Edits to a nanobody against a Lewinellaceae copper/silver efflux membrane fusion protein

The starting design is a 117-residue nanobody (VHH) modelled against the membrane fusion protein of a Cu(I)/Ag(I) efflux system from Lewinellaceae, possibly a single domain of it. All structures and binding effects are computed predictions rather than measurements.

Target sequence: MNIFKSFFLLVFLGFFATACNSQSAHSKAGHEAESAHHHGEAAGAATNSVFQAQLSNVTREYLRMKDALVRSDAGASKTAAASMQLALSSVDMKLVTGDAHMEWMGYLKQLKSVTETAVAAKSLEDVRQAFSAMSSPLAGAIKRFGGNDTELYLQHCPMAFSNAGGDWLSDIEAIRNPYFGDRMLKCGRVMETIE

Starting nanobody sequence: QVQLVESGGGLVQAGGSLRLSCAASGITSTFFSMAWYRQDPGKQRALVARIETFDWINYDDSVKGRFTISRDNAKNTVHLQMNSLKPEDTAVYYCNAFLLPKLKHYWGQGTQVTVSS

Numbering is sequential along each chain, not by an antibody scheme. The nanobody lies against two helical stretches of the target, Gly106 to Thr117 and Asp126 to Pro137. In CDR1, Phe32 touches target Val114 and Ala133. In CDR2, Thr53 meets target Gln110, Phe54 meets Gly106, and Trp56 meets Tyr107 and Pro137. Leu100 and Leu103 of CDR3 flank target Thr117. Nanobody Tyr37, Arg45, His105 and Trp107 engage a target loop at Ser162 and Ala164.

Each design is made from, and compared with, the best so far, called the reference. All edits are to the nanobody.

(1) The Leu103Arg change is predicted to hurt binding severely. In the reference, this CDR3 leucine rests against target Thr117, Asp126, Gln129 and Ala130. The variant cannot be placed on the target with confidence, so its contacts are unknown. Arginine might be expected to pair with Asp126, but the site may suit a compact nonpolar side chain better than a long, charged one. The starting design remains the reference.

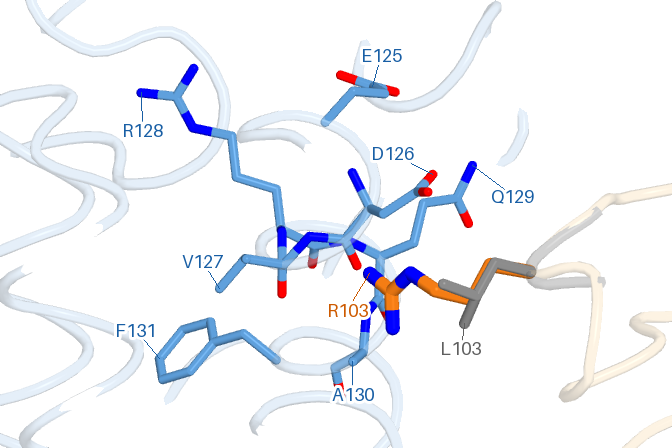
Leu103Arg laid onto the earlier pose near target Asp126, Gln129 and Ala130, with the old side chain in gray, the new one in orange and target residues in blue. Dashes in these pictures mark polar contacts in a single prediction; the discussion ignores those that don't recur across predictions.

(2) Asp55Leu leaves the nanobody a stronger binder in the prediction. Neither side chain at this CDR2 position makes a persistent target contact, although the pose shifts. The edit replaces a negative charge with a hydrophobic group, but the contacts do not explain the gain. This design becomes the reference.

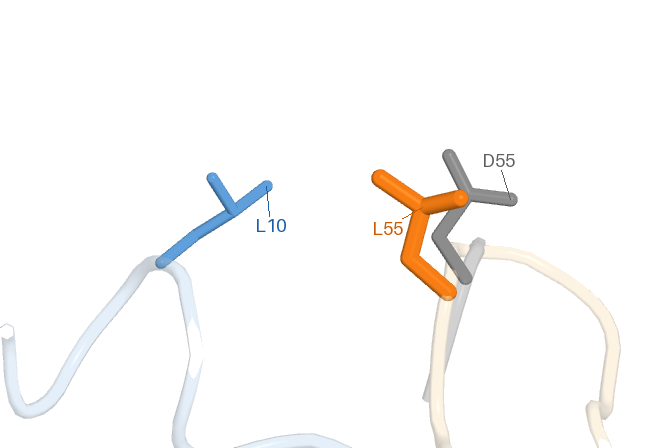
Asp55Leu, with target Leu10.

(3) Predicted binding by the Tyr59Trp variant surpasses that of the reference. The tyrosine, in CDR2, only grazes target Asn2 and Ile3, and the larger tryptophan finds no lasting partner. The pose shifts again, so the benefit may be indirect. Trp59 is carried forward alongside Leu55.

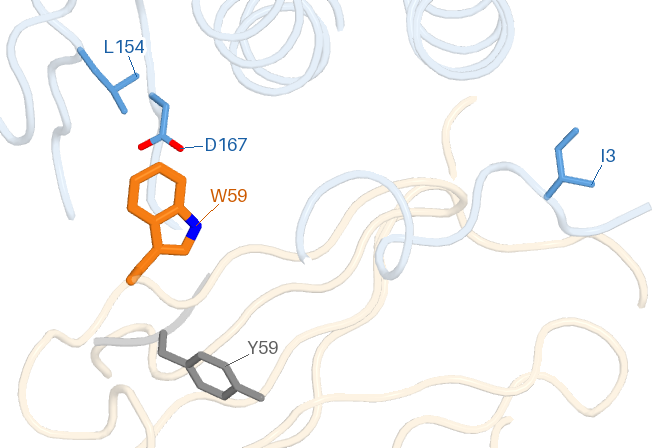
Tyr59Trp, with target Ile3, Leu154 and Asp167.

(4) Phe32Met weakens computed binding to the target. The CDR1 phenylalanine spans target Gln110, Val114 and Ala133. Methionine keeps Val114 and Ala133 and reaches Pro137, but leaves Gln110. As the pose shifts, nanobody Phe98 gains contact with Ala133, while nanobody Glu52 loses its hydrogen bond to Gln110. A broad, rigid hydrophobic ring probably bridges the two helical stretches better than a flexible chain does. Phe32 is retained.

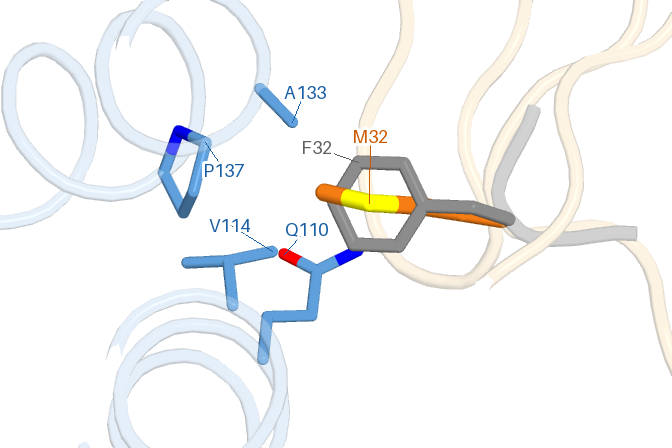
Phe32Met, with target Gln110, Val114, Ala133 and Pro137.

(5) The Phe32His + Glu52Asp change is predicted to hurt binding greatly. Histidine, smaller and more polar than phenylalanine, holds only target Ala133. In CDR2, Glu52 hydrogen-bonds to target Gln110 and Ser136, whereas the shorter aspartate reaches only Ser136. In the shifted pose, nanobody Thr53 gains a hydrogen bond to Gln110, and Phe54 comes off target Lys109. Both edited residues thus give up Gln110, and their shares of the loss cannot be separated. Neither edit is kept.

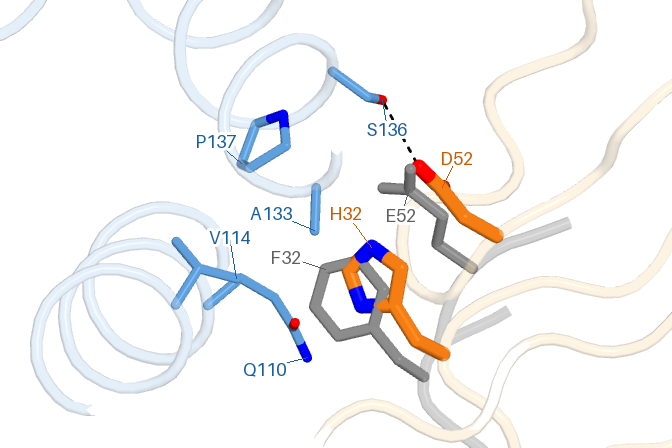
Phe32His + Glu52Asp, with target Gln110, Val114, Ala133, Ser136 and Pro137.

(6) Leu100Val leaves the nanobody about as good a binder, as modelled. The CDR3 leucine covers target Ser113, Val114 and Thr117, while the shorter valine touches only Val114. The pose shifts, drawing nanobody Phe54 off target Lys109 and Gln110 and bringing nanobody Lys64 near the like-charged target Lys5. These changes look unfavorable and do not explain the even outcome, which suggests some tolerance for a smaller aliphatic residue here. The reference keeps Leu100.

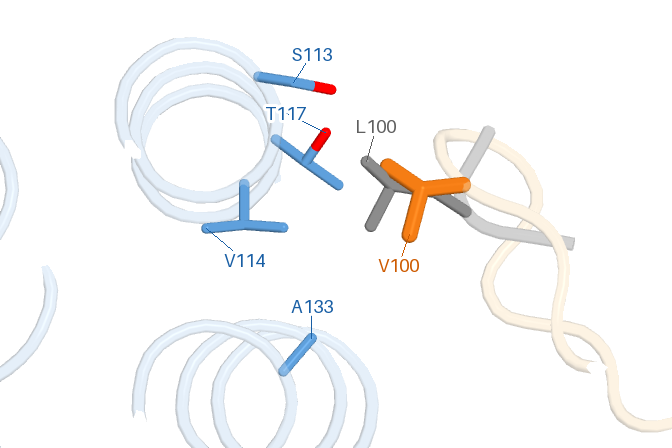
Leu100Val, with target Ser113, Val114, Thr117 and Ala133.

(7) Predicted binding by the Ile57Pro + Trp59His variant exceeds that of the reference. Ile57 only brushes target Ser136, and Pro57, Trp59 and His59 have no persistent contacts. The nanobody, however, adopts a different pose. In it, the backbones of Phe32, Thr53 and Phe54 hydrogen-bond to target Gln110, and Leu55 lies against target Gly106, Tyr107, Gln110 and Pro137. Proline restricts backbone motion and may help shape CDR2 for this arrangement, but neither edit is tested alone. Both enter the reference.

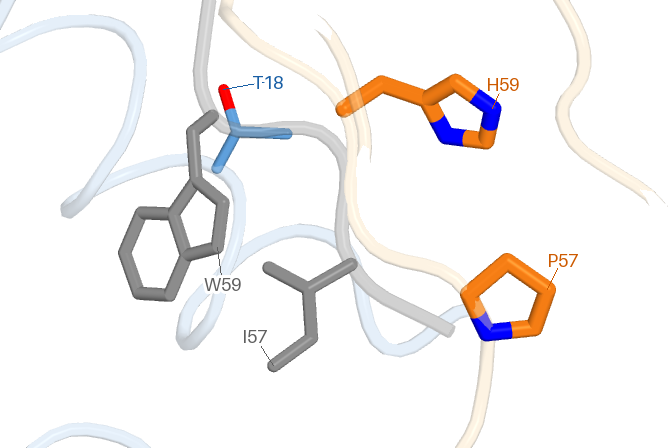
Ile57Pro + Trp59His, with the old binder laid onto the new pose and target Thr18 drawn.

(8) Phe54Ile + Asn58Leu weakens predicted binding. Phe54 lies along target Gly106, Lys109 and Gln110. Isoleucine loses Lys109 and the backbone hydrogen bond to Gln110. Also in CDR2, Asn58 has only marginal contact with target Phe15 and Cys20, and leucine instead meets Leu9. The shifted pose adds a salt bridge from nanobody Arg50 to target Asp167, but Phe32, Glu52 and Thr53 lose interactions with Gln110. The new contacts apparently do not make up for those losses, and both edits are discarded.

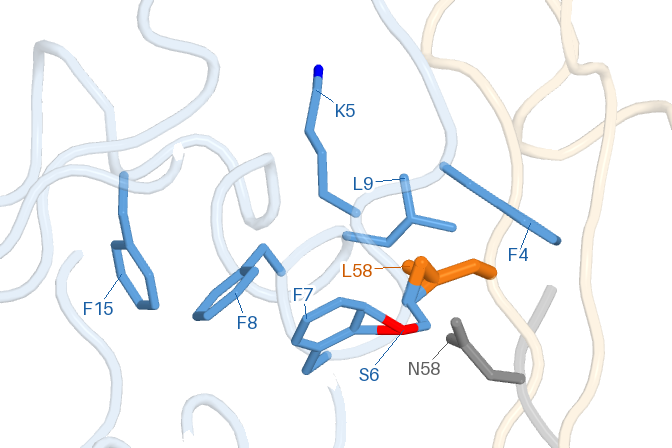
The Asn58Leu edit, with target Phe4 through Leu9 and Phe15.

(9) The Trp56Thr + Leu103Tyr change hurts computed binding by a wide margin. Position 56, in CDR2, now has no lasting contact with either side chain. Tyr103 keeps the leucine's partners, target Thr117, Asp126 and Ala130, adds Ala121 and Gln129, and hydrogen-bonds to the backbone of Thr117 and Ala121. Yet the pose shifts, and Gln110 loses its backbone hydrogen bond from nanobody Phe32 and its packing with Glu52. Either the bulkier tyrosine or the removal of tryptophan could be responsible. The reference stands.

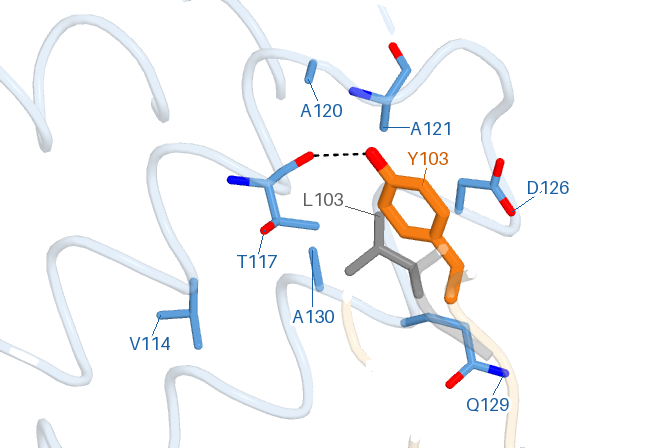
The Leu103Tyr edit, with target Thr117, Ala121, Asp126, Gln129 and Ala130.

(10) Glu52His + Leu55Trp leaves the nanobody a much weaker binder in the prediction. Histidine still touches target Gln110, as glutamate does. Tryptophan, in a different pose, keeps only Tyr107 from the leucine's site among target Gly106, Tyr107, Gln110 and Pro137. The indole may be too large for that space, although the histidine could also contribute. Neither edit is adopted.

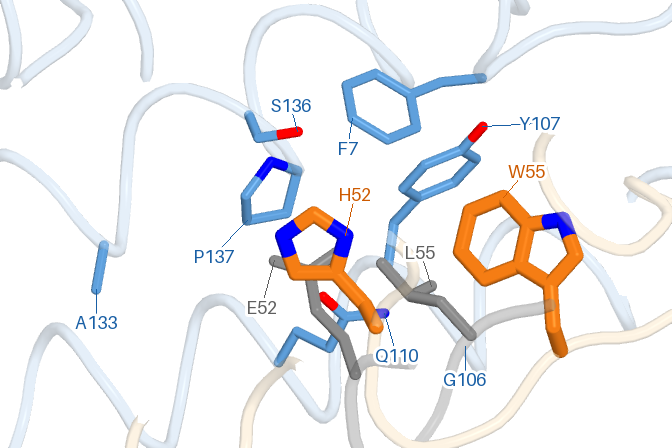
Glu52His + Leu55Trp, with target Gly106, Tyr107, Gln110, Ser136 and Pro137.

(11) Modelled binding by the Phe54Ile variant trails that of the reference. The pose changes, and isoleucine touches only target Gln110, without the backbone hydrogen bond or the contacts with Gly106 and Lys109. This edit from design 8 is therefore unfavorable on its own. A flat ring probably lies better than a branched chain on the helix surface that Gly106 leaves open. Phe54 stays.

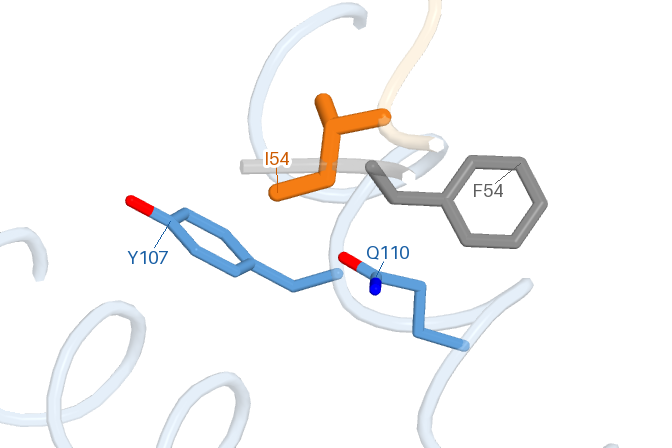
Phe54Ile, with the old binder laid onto the new pose and target Tyr107 and Gln110 drawn.

(12) Leu55Lys weakens predicted binding to the target. The nanobody takes a different pose, in which lysine keeps target Tyr107 but loses Gly106, Gln110 and Pro137. The site has no acidic partner for the charge and seems to prefer a medium-sized hydrophobic side chain. Leu55 is retained.

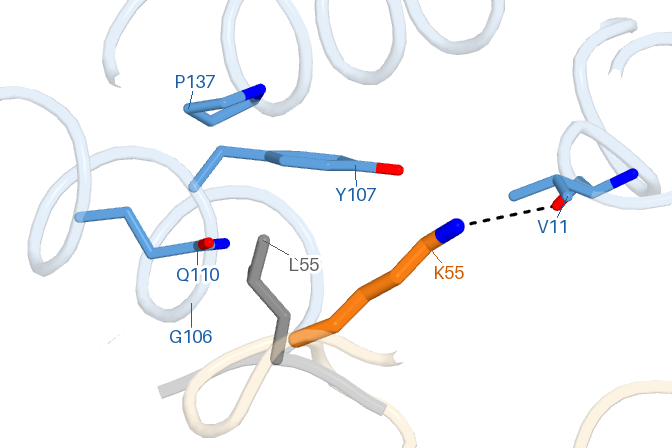
Leu55Lys, with target Val11, Gly106, Tyr107, Gln110 and Pro137.

(13) The Asn58Tyr change is predicted to hurt binding sharply. The asparagine's faint contact with target Phe15 and Cys20 gives way to an equally faint one with Met191. The pose shifts and nanobody Leu55 reaches target Ser136, but Gln110 loses the backbone hydrogen bonds from Phe32 and Thr53 and the packing of Glu52. Design 8 shows the same losses, suggesting that a larger, more hydrophobic residue at position 58 disturbs the seating of CDR2. The edit is dropped.

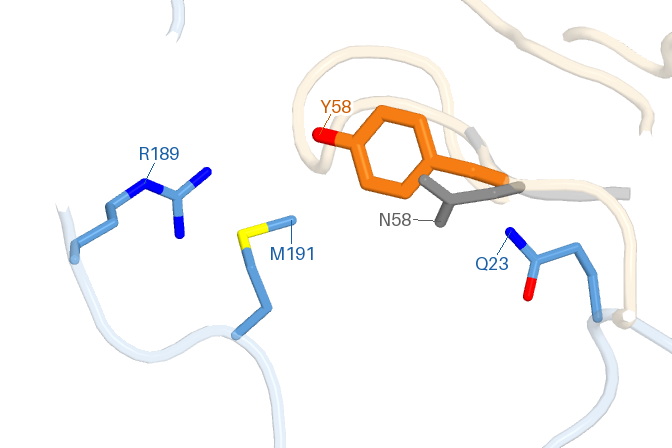
Asn58Tyr, with the old binder laid onto the new pose and target Gln23, Arg189 and Met191 drawn.

(14) Leu55Thr + Asn58Leu leaves the nanobody a weaker predicted binder. Of the leucine's partners, the small, polar threonine keeps only target Tyr107, while Leu58 meets target Ile3. In the shifted pose, the backbones of Phe32, Thr53 and Phe54 all lose their hydrogen bonds to Gln110. Underfilling at position 55 and disturbance from position 58 are both plausible causes. The reference is unchanged.

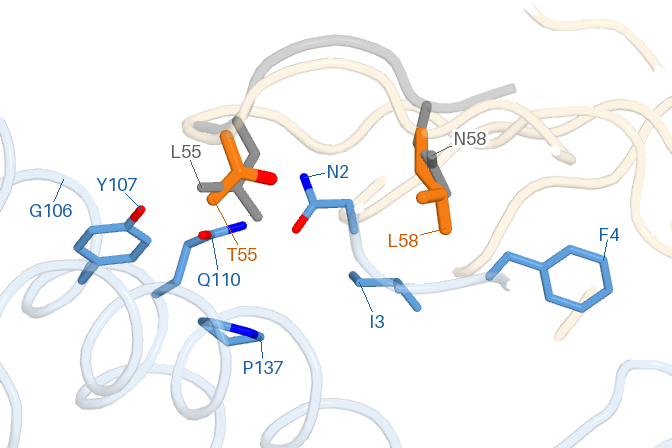
Leu55Thr + Asn58Leu, with target Ile3, Gly106, Tyr107, Gln110 and Pro137.

(15) Computed binding by the Trp56Tyr variant falls short of that of the reference. Neither ring has a persistent target contact, yet the pose shifts and Phe32, Glu52 and Thr53 again lose interactions with target Gln110. Together with design 9, this suggests that tryptophan supports the CDR2 conformation indirectly. Trp56 is kept.

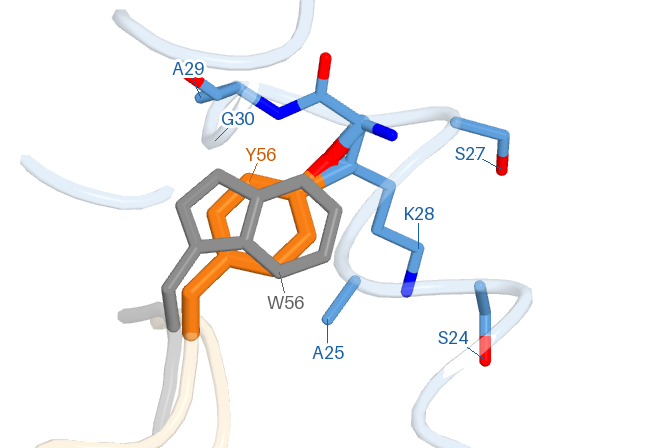
Trp56Tyr, with the old binder laid onto the new pose and target Ser24, Ala25 and Ser27 through Gly30 drawn.

The best design overall is design 7, which differs from the start by Asp55Leu + Ile57Pro + Tyr59His. It is predicted to bind far better than the start, and its interface is modelled with confidence.

Final nanobody sequence: QVQLVESGGGLVQAGGSLRLSCAASGITSTFFSMAWYRQDPGKQRALVARIETFLWPNHDDSVKGRFTISRDNAKNTVHLQMNSLKPEDTAVYYCNAFLLPKLKHYWGQGTQVTVSS

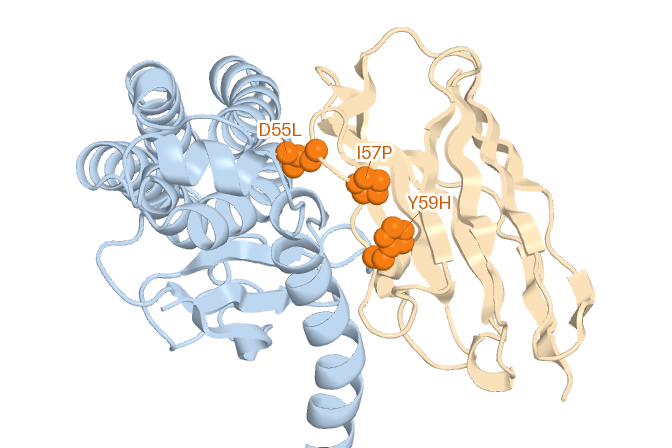
The final complex, with the target in pale blue, the nanobody in pale orange and the side chains that differ from the start as orange spheres.

The predictions favor a binder centered on target Gln110, hydrogen-bonding to it through the backbone at positions 32, 53 and 54 and packing against it with Glu52. Around this they favor phenylalanine at 32 over target Val114 and Ala133, phenylalanine at 54 over Gly106 and Lys109, and leucine at 55 between Tyr107 and Pro137. In CDR3, an aliphatic residue at 100 and leucine at 103 suit the surface around target Thr117. Nanobody Phe98 on target Gln129 and Ala133, and Trp107 on target Ala164, complete the interface but are not varied.

Trp56, Asn58 and the Pro57/His59 pair are favored despite little direct contact, probably for their effect on CDR2 shape. The predictions disfavor replacing either ring at 32 or 54, placing a positive charge at 55 or 103, enlarging position 58, and gaining peripheral contacts at the expense of those with target Gln110.